# Fitting a minibinder to a DUF3888 protein

A leucine sits in a loop between a proline and a phenylalanine, with a helix and a second loop nearby. That is our site on a DUF3888 domain-containing protein from Eubacteriales, and we approach it with a helical minibinder of 79 residues.

Here is the target: MKKILVICYLIMCFVYCTPQEVIAEQNNNAKQGIPYEYTPKEGSIEELYKDIIVTLIVPYISREVETHYGQPLLYDLFDIKFLKIERPSYRSFEFIIKLQIRPFVGAHNTIGIDDITIRITPSETQVEEFKHIKSFPIPPNLK

And here is the starting binder: QESEEELFDLADELMHALLELIHNNKNISYEEFQKIYQEAKKLIKELLAEAEEKGDEEKEDYYREYYGQLLVIYRMYQQ

Predicted complex (target, then binder):
Amino acid sequence: MKKILVICYLIMCFVYCTPQEVIAEQNNNAKQGIPYEYTPKEGSIEELYKDIIVTLIVPYISREVETHYGQPLLYDLFDIKFLKIERPSYRSFEFIIKLQIRPFVGAHNTIGIDDITIRITPSETQVEEFKHIKSFPIPPNLK
Amino acid sequence: QESEEELFDLADELMHALLELIHNNKNISYEEFQKIYQEAKKLIKELLAEAEEKGDEEKEDYYREYYGQLLVIYRMYQQ
Repeated sequence: MKKILVICYLIMCFVYCTPQEVIAEQNNNAKQGIPYEYTPKEGSIEELYKDIIVTLIVPYISREVETHYGQPLLYDLFDIKFLKIERPSYRSFEFIIKLQIRPFVGAHNTIGIDDITIRITPSETQVEEFKHIKSFPIPPNLK
Repeated sequence: QESEEELFDLADELMHALLELIHNNKNISYEEFQKIYQEAKKLIKELLAEAEEKGDEEKEDYYREYYGQLLVIYRMYQQ
């Protein structure tokens, strides 16, 4: 009984002694987004949000694909990976998404892996970077 | 099953033709594009309806995504 009371007292001391300056600094830094690839669980609300975001940015993805490959190509909509999501300033309406796509020809013959960085604000959506990661051979009958 | 494969191959051929039209000719007539687009749409809807009737959830998901790809093609045409 007395040892339990001492432990509770020490826990309360740690709670009350937590520096608010440290918490405030972490909160400002913690509002930077998701620094790694996160795959939403099937059927989750996050999967729905991701699919809505993808739907809205399709025009920008398709334009970059056509520019790089010299022709319009398809890419799997459900296989777009969000590699990173940043919000540079706490509560700002500026979002930066790095995503990865797999363009294909014919019956899903993947020919590339590409990363696209898109900046989104209420006034504009702009592709900031297209980076070609990997090429795969095009089947000879598709040249 | 053979009919399903033939319908899918035709739909895929039409989608490829739409992509080539967009690539090769920004001045393609609305009527010509719409004819091919509507035909591809019809075929994909038939494939989806058949998968739904059979309760084939994997094919249902595949054809729903495939219809999404047709909508991407239409958006490319509008740009």

The leucine is target L74, and its neighbours are P72 and F78. The target helix contributes V58 and P59, and the second loop F104, G106 and A107. The binder faces them with helices 1 and 3.

Every structure and binding change here comes from a computer model judging predicted interfaces, with nothing measured. Mutations are always in the binder, and we compare each mutant with the baseline, the best design so far.

## 1. H23L+Y62F+E65V

H23L+Y62F+E65V is predicted to be deleterious. In the baseline, H23 on helix 1 rests against target Q71 and P72. On helix 3, Y62 meets target H108, while E65 lies against target F78 and hydrogen-bonds to the L77 backbone. The model cannot place the mutant reliably. All three mutations remove polar groups, and losing the E65 bond is one plausible cost.

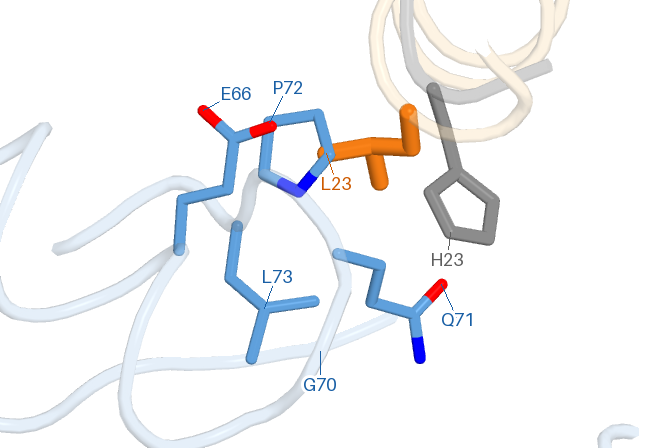
Binder H23L, overlaid on the baseline pose near target Q71 and P72, with the old side chain gray, the new one orange and target residues blue. Only one of the repeated predictions is pictured each time, with dashes for its possible hydrogen bonds; the discussion ignores those that don't recur across predictions.

## 2. D61K+G68A

D61K+G68A is predicted to be beneficial, and becomes the baseline. Both sit on helix 3. D61 has no consistent partner, but the longer lysine reaches target F78, where its methylene groups can lie against the ring. Position 68 grazes target L77 either way, though alanine generally steadies a helix better than glycine. Either mutation could be responsible.

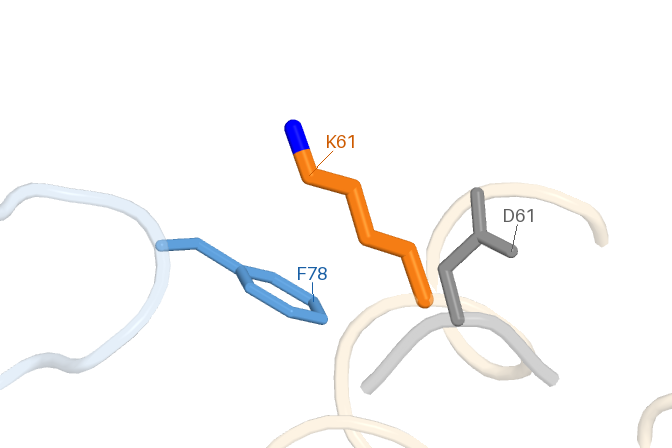
Binder D61K beside target F78.

## 3. V72Y+I73K+R75V

For V72Y+I73K+R75V, the prediction is strongly deleterious. The baseline makes greasy contacts along this part of helix 3: V72 with target V58 and L77, I73 with target L74, and R75 with target P59. The mutant has no dependable docking position. A bulky ring and a charge may both be hard to accommodate where compact hydrocarbons sat.

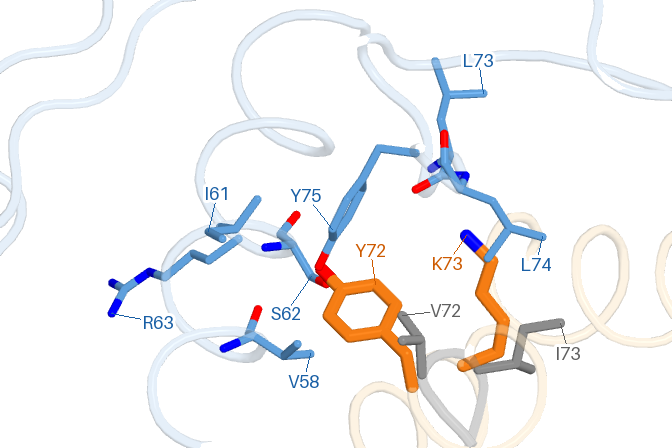
Binder V72Y and I73K, overlaid on the baseline pose near target V58, S62 and L74.

## 4. H16N+Q69I+I73V

H16N+Q69I+I73V is also predicted to be strongly deleterious. H16, on helix 1, normally hydrogen-bonds to the backbone of target G106. Q69 and I73 both touch target L74, and Q69 also reaches target F104. With the mutant's placement uncertain, we can only suspect that shorter side chains leave the leucine poorly covered.

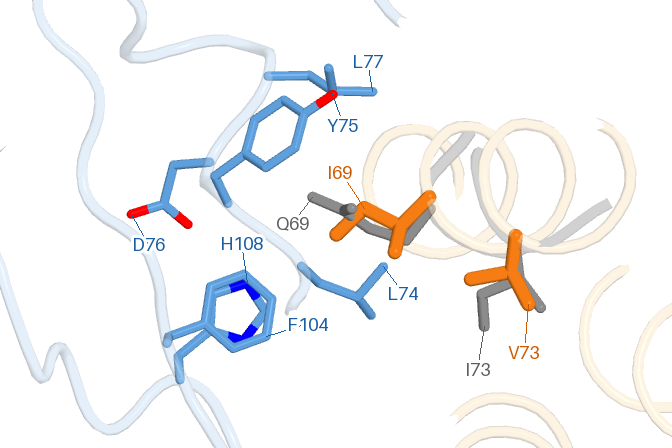
Binder Q69I and I73V, overlaid on the baseline pose near target L74 and F104.

## 5. Q69F+R75W

The model expects Q69F+R75W to be highly deleterious. Aromatic rings replace the flexible side chains that meet target L74 and F104, at position 69, and target P59, at position 75. Those partners are hydrophobic, yet no convincing complex emerges. Perhaps the rigid rings cannot follow the surface.

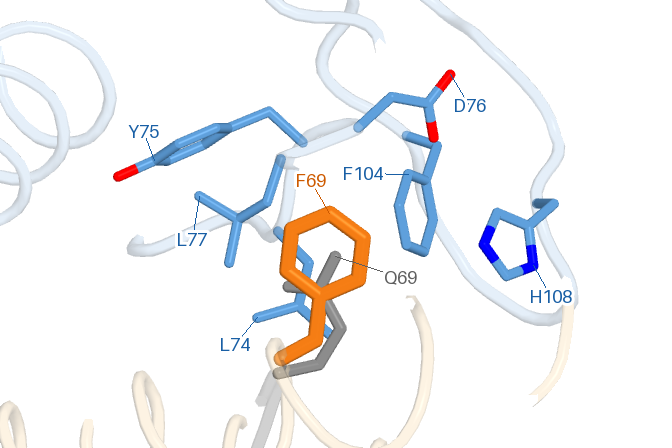
Binder Q69F near target L74, L77 and F104.

## 6. H16D+Y62R+Y66R

H16D+Y62R+Y66R is predicted to be strongly beneficial, and we carry all three forward. Now look at the contacts. D16 only brushes target G106, giving up the histidine's hydrogen bond. R62 lets go of target H108, which R66 just reaches, whereas Y66 had no regular partner. Binder Q79 also loses its packing against target P59.

The contacts therefore do not explain the gain. The new charges might complement each other within the binder, but that is conjecture.

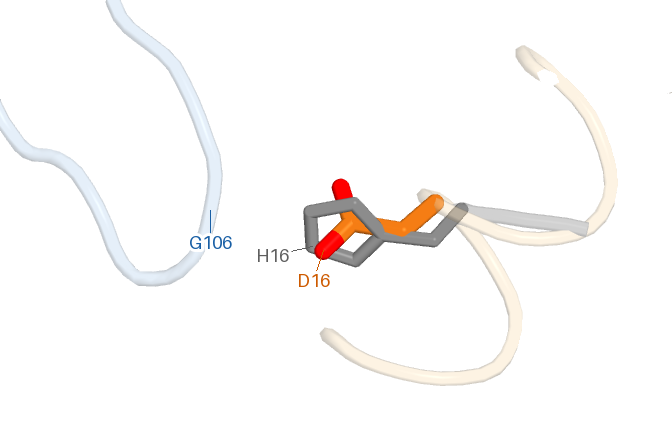
Binder H16D beside target G106.

## 7. A68M+R75M

With A68M+R75M, we get a strongly deleterious prediction. The baseline has A68 just within reach of target L77, and R75 against target P59. With methionine at both, the model cannot settle on an arrangement. Position 68 may have little spare room, although the pair does not isolate that effect.

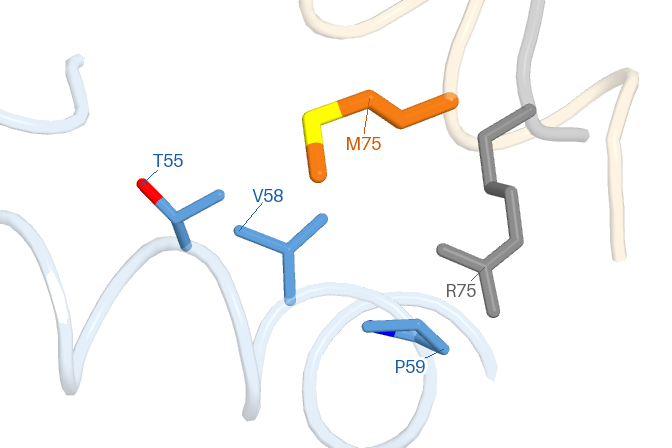
Binder R75M near target T55, V58 and P59.

## 8. K41R+R75D

K41R+R75D is predicted to be markedly deleterious. Position 41, on helix 2, makes no lasting target contact with either side chain. At position 75, arginine lies along target P59, while aspartate only skims it and target V58. That makes R75D the likelier cause: it shortens the side chain and puts a carboxylate beside a nonpolar patch.

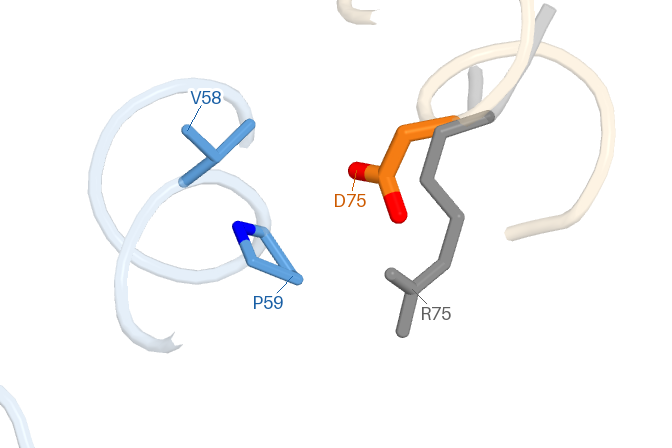
Binder R75D beside target V58 and P59.

## 9. D12A+I22V+R75Q

D12A+I22V+R75Q comes out as beneficial in the prediction, so this is our new baseline. On helix 1, A12 settles against target A107, which the aspartate hardly reached, and V22 gives up the isoleucine's contact with target P72. Q75 keeps the contact with target P59.

Elsewhere, binder V72 loses target L74, but F8 gains target A107, and R66 now hydrogen-bonds to the backbone of target G106 and A107. Removing the charge at 12 may let that loop come closer, though no mutant tests D12A alone.

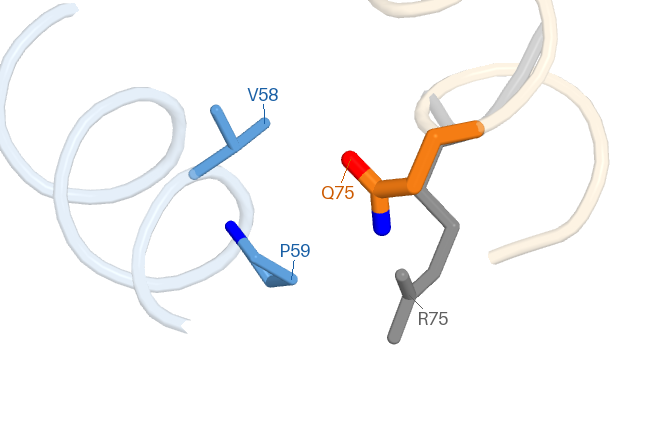
Binder R75Q beside target V58 and P59.

## 10. R66K+A68E

The predicted effect of R66K+A68E is strongly deleterious, and the docking becomes unreliable. Lysine keeps the charge of R66 but lacks its broad guanidinium group, which may be needed to span the backbone of target G106 and A107. Meanwhile, glutamate brings bulk and charge to a position that only grazed target L77.

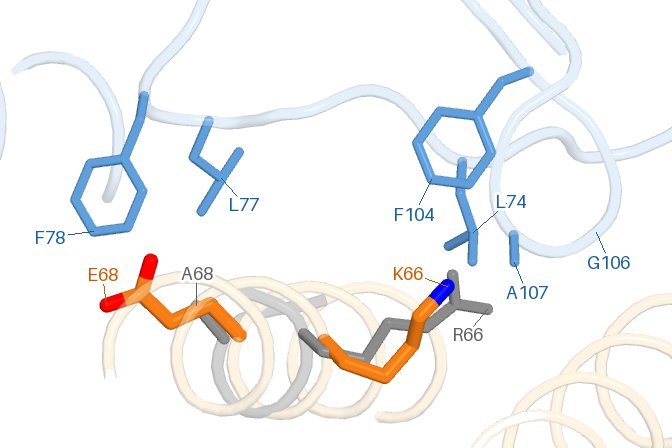
Binder R66K and A68E near target L77, F78, G106 and A107.

## 11. L19E+R64K+V72I

L19E+R64K+V72I is predicted to be severely deleterious. In the baseline, L19 on helix 1 covers target P72 and L74, R64 brushes target F78, and V72 meets target V58. We have no trustworthy structure for the mutant. Two mutations are conservative, so suspicion falls on L19E, which offers a charge to a hydrophobic surface.

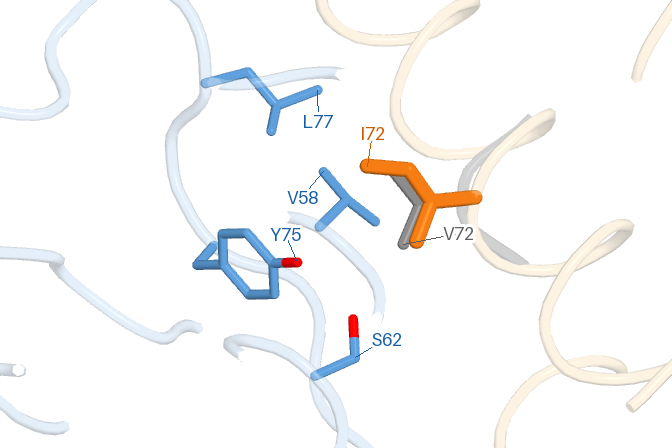
Binder V72I, overlaid on the baseline pose near target V58, S62, Y75 and L77.

## 12. E2M+E65T

E2M+E65T gives a strongly deleterious prediction. Position 2 stays clear of the target. E65 sits close to target D76, a like charge, but by now hydrogen-bonds to the backbone of both target L77 and F78. Threonine removes the repulsion and still touches the F78 ring, but loses those bonds.

Binder F8 and K61 lose their contacts too, and R66 its bond to target G106. The glutamate's anchoring seems to outweigh its awkward neighbour.

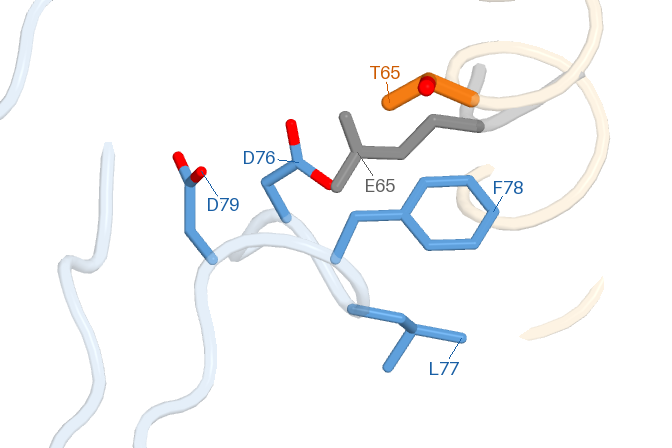
Binder E65T beside target D76, L77, F78 and D79.

## 13. L19F+K61E

L19F+K61E is expected to be strongly deleterious. F19 keeps target P72 and L74 and adds L73, while E61 loses target F78. Binder V22 and R64 pick up contacts, and H23 trades its contact with target P72 for a hydrogen bond to target Q71. However, F8 and A12 both leave target A107.

The larger ring may displace helix 1, or the glutamate may sit badly near target D76 and D79. Either way, new contacts do not guarantee a better prediction.

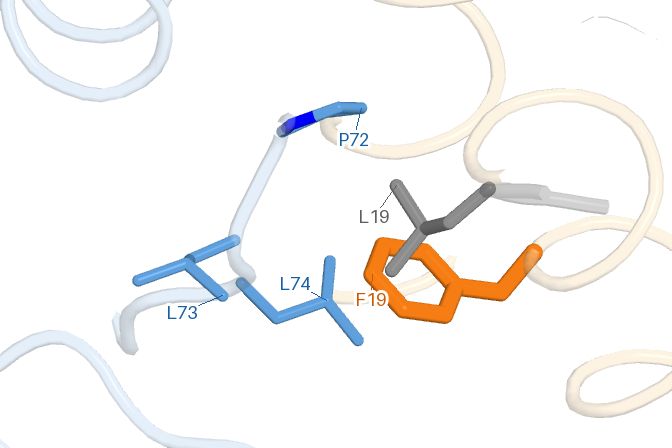
Binder L19F beside target P72, L73 and L74.

## 14. L19F+A68K+I73K

For L19F+A68K+I73K, the model again predicts a highly deleterious change. L19 and I73 normally meet target L74 from different helices, and A68 sits at the edge of target L77. The mutant cannot be positioned with any certainty. Two lysines aimed at leucines, together with a larger ring, probably spoil this nonpolar fit.

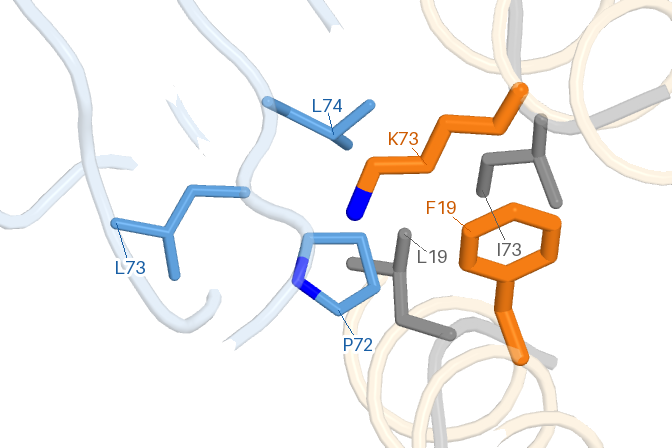
Binder L19F and I73K, overlaid on the baseline pose near target P72, L73 and L74.

## 15. H23L+E65D+V72T

H23L+E65D+V72T is predicted to be strongly deleterious, with no well-defined complex. Aspartate keeps the charge of E65 near target D76 but may be too short to bond to the backbone of target L77 and F78. Threonine brings a hydroxyl to the contact with target V58, and leucine replaces the ring facing target Q71 and P72. Any of these could contribute.

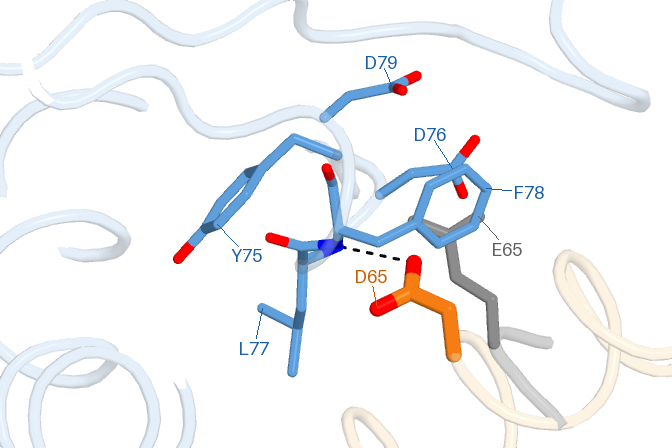
Binder E65D near target Y75, D76, L77, F78 and D79.

## 16. D16N+K61S

D16N+K61S carries a markedly deleterious prediction. N16 grazes target G106 just as aspartate does, and S61 keeps only a faint contact with target F78. Binder R64 and E65 gain some packing, but F8 loses target A107, Q69 loses target L77, and R66 loses its bond to target G106.

Serine may be too short for F78. Alternatively, the charge at 16 may help hold R66 in place.

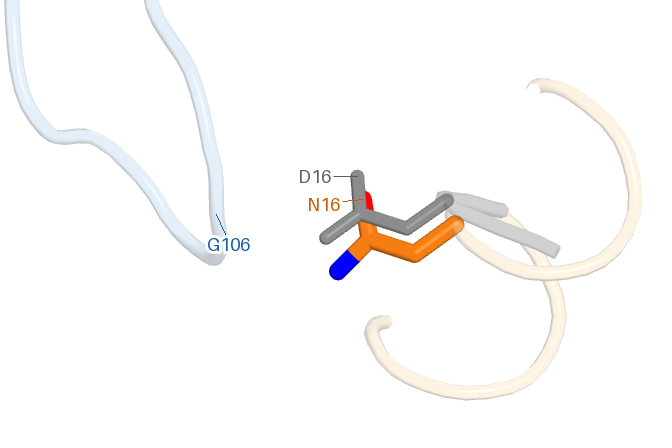
Binder D16N beside target G106.

## 17. D16Y+R66N+Q75M

The prediction for D16Y+R66N+Q75M is strongly deleterious. Y16 spreads over target V105 and G106, M75 adds target V58 to P59, and R64 gains target F78. But N66 makes none of the arginine's bonds to target G106 and A107, and F8 leaves A107. Extra hydrophobic contact apparently cannot make up for the loosened grip on this loop.

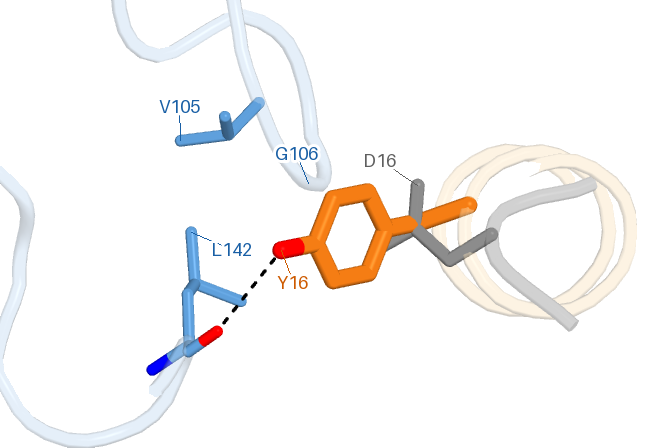
Binder D16Y near target V105, G106 and L142.

## 18. H23Y+Q75V

H23Y+Q75V is predicted to be deleterious, though less so than the previous mutant. Tyrosine meets target Q71 and P72 just as histidine does, and valine touches target V58 as well as P59. Nothing in these contacts accounts for the decline. Valine's weaker preference for helices is one possibility.

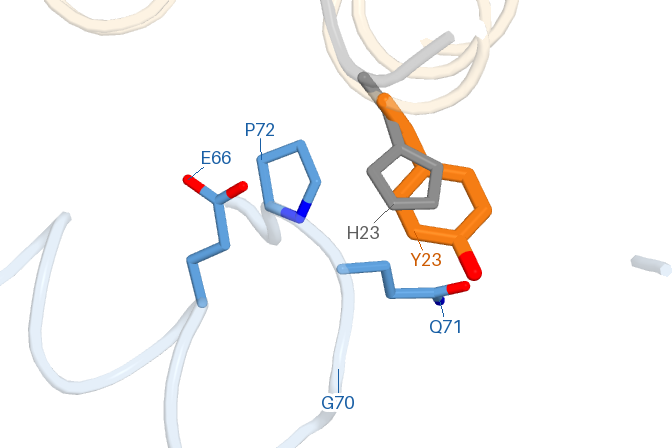
Binder H23Y near target E66, G70, Q71 and P72.

## 19. L19I+Q69I+V72A

L19I+Q69I+V72A is predicted to be strongly deleterious, and its placement is uncertain. In this baseline, Q69 touches target L74, L77 and F104 and hydrogen-bonds to the backbone of target Y75, a bond isoleucine's side chain cannot make. L19I changes the shape presented to target P72 and L74, and V72A shrinks the side chain facing target V58. Staying hydrophobic seems insufficient.

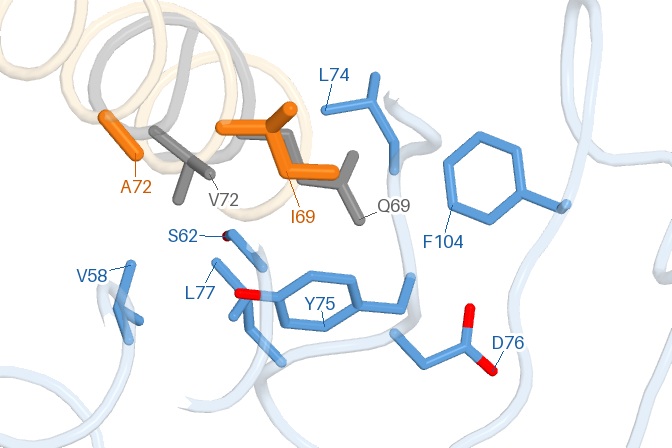
Binder Q69I and V72A, overlaid on the baseline pose near target V58, L74, Y75, L77 and F104.

## What this target wants

The best design is mutant 9, which combines D12A+H16D+I22V+D61K+Y62R+Y66R+G68A+R75Q. It is predicted to be far better than the start, with a confidently modelled interface.

Its sequence is: QESEEELFDLAAELMDALLELVHNNKNISYEEFQKIYQEAKKLIKELLAEAEEKGDEEKEKRYRERYAQLLVIYQMYQQ

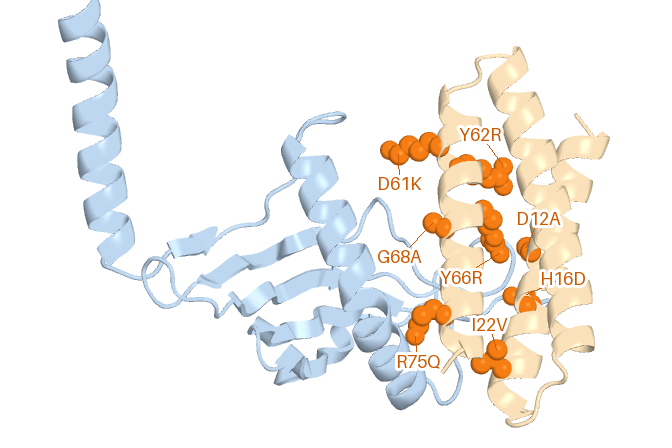
The final complex, with the target pale blue, the binder pale orange and side chains that differ from the start as orange spheres.

The predictions favor a closely fitted hydrophobic centre: binder L19 and I73 against target L74, L19, H23 and M76 around target P72, and V72 against target V58.

Around that centre, they favor long polar side chains that reach the target's backbone. Binder E65 bonds to target L77 and F78, Q69 to target Y75, and R66 to target G106 and A107. At the edges, they favor binder F8 and a small A12 against target A107, a long K61 against target F78, and Q75 against target P59, while keeping aspartate at 16 and alanine at 68.

Because the mutations came in groups, these preferences are inferences. Still, the predictions argue against charges at binder positions 19 and 73, large side chains at 68, aromatic rings at 19, 69 and 72, aspartate at 75, and shortening 61, 65 or 66. Above all, they favor keeping the backbone hydrogen bonds over adding hydrophobic bulk.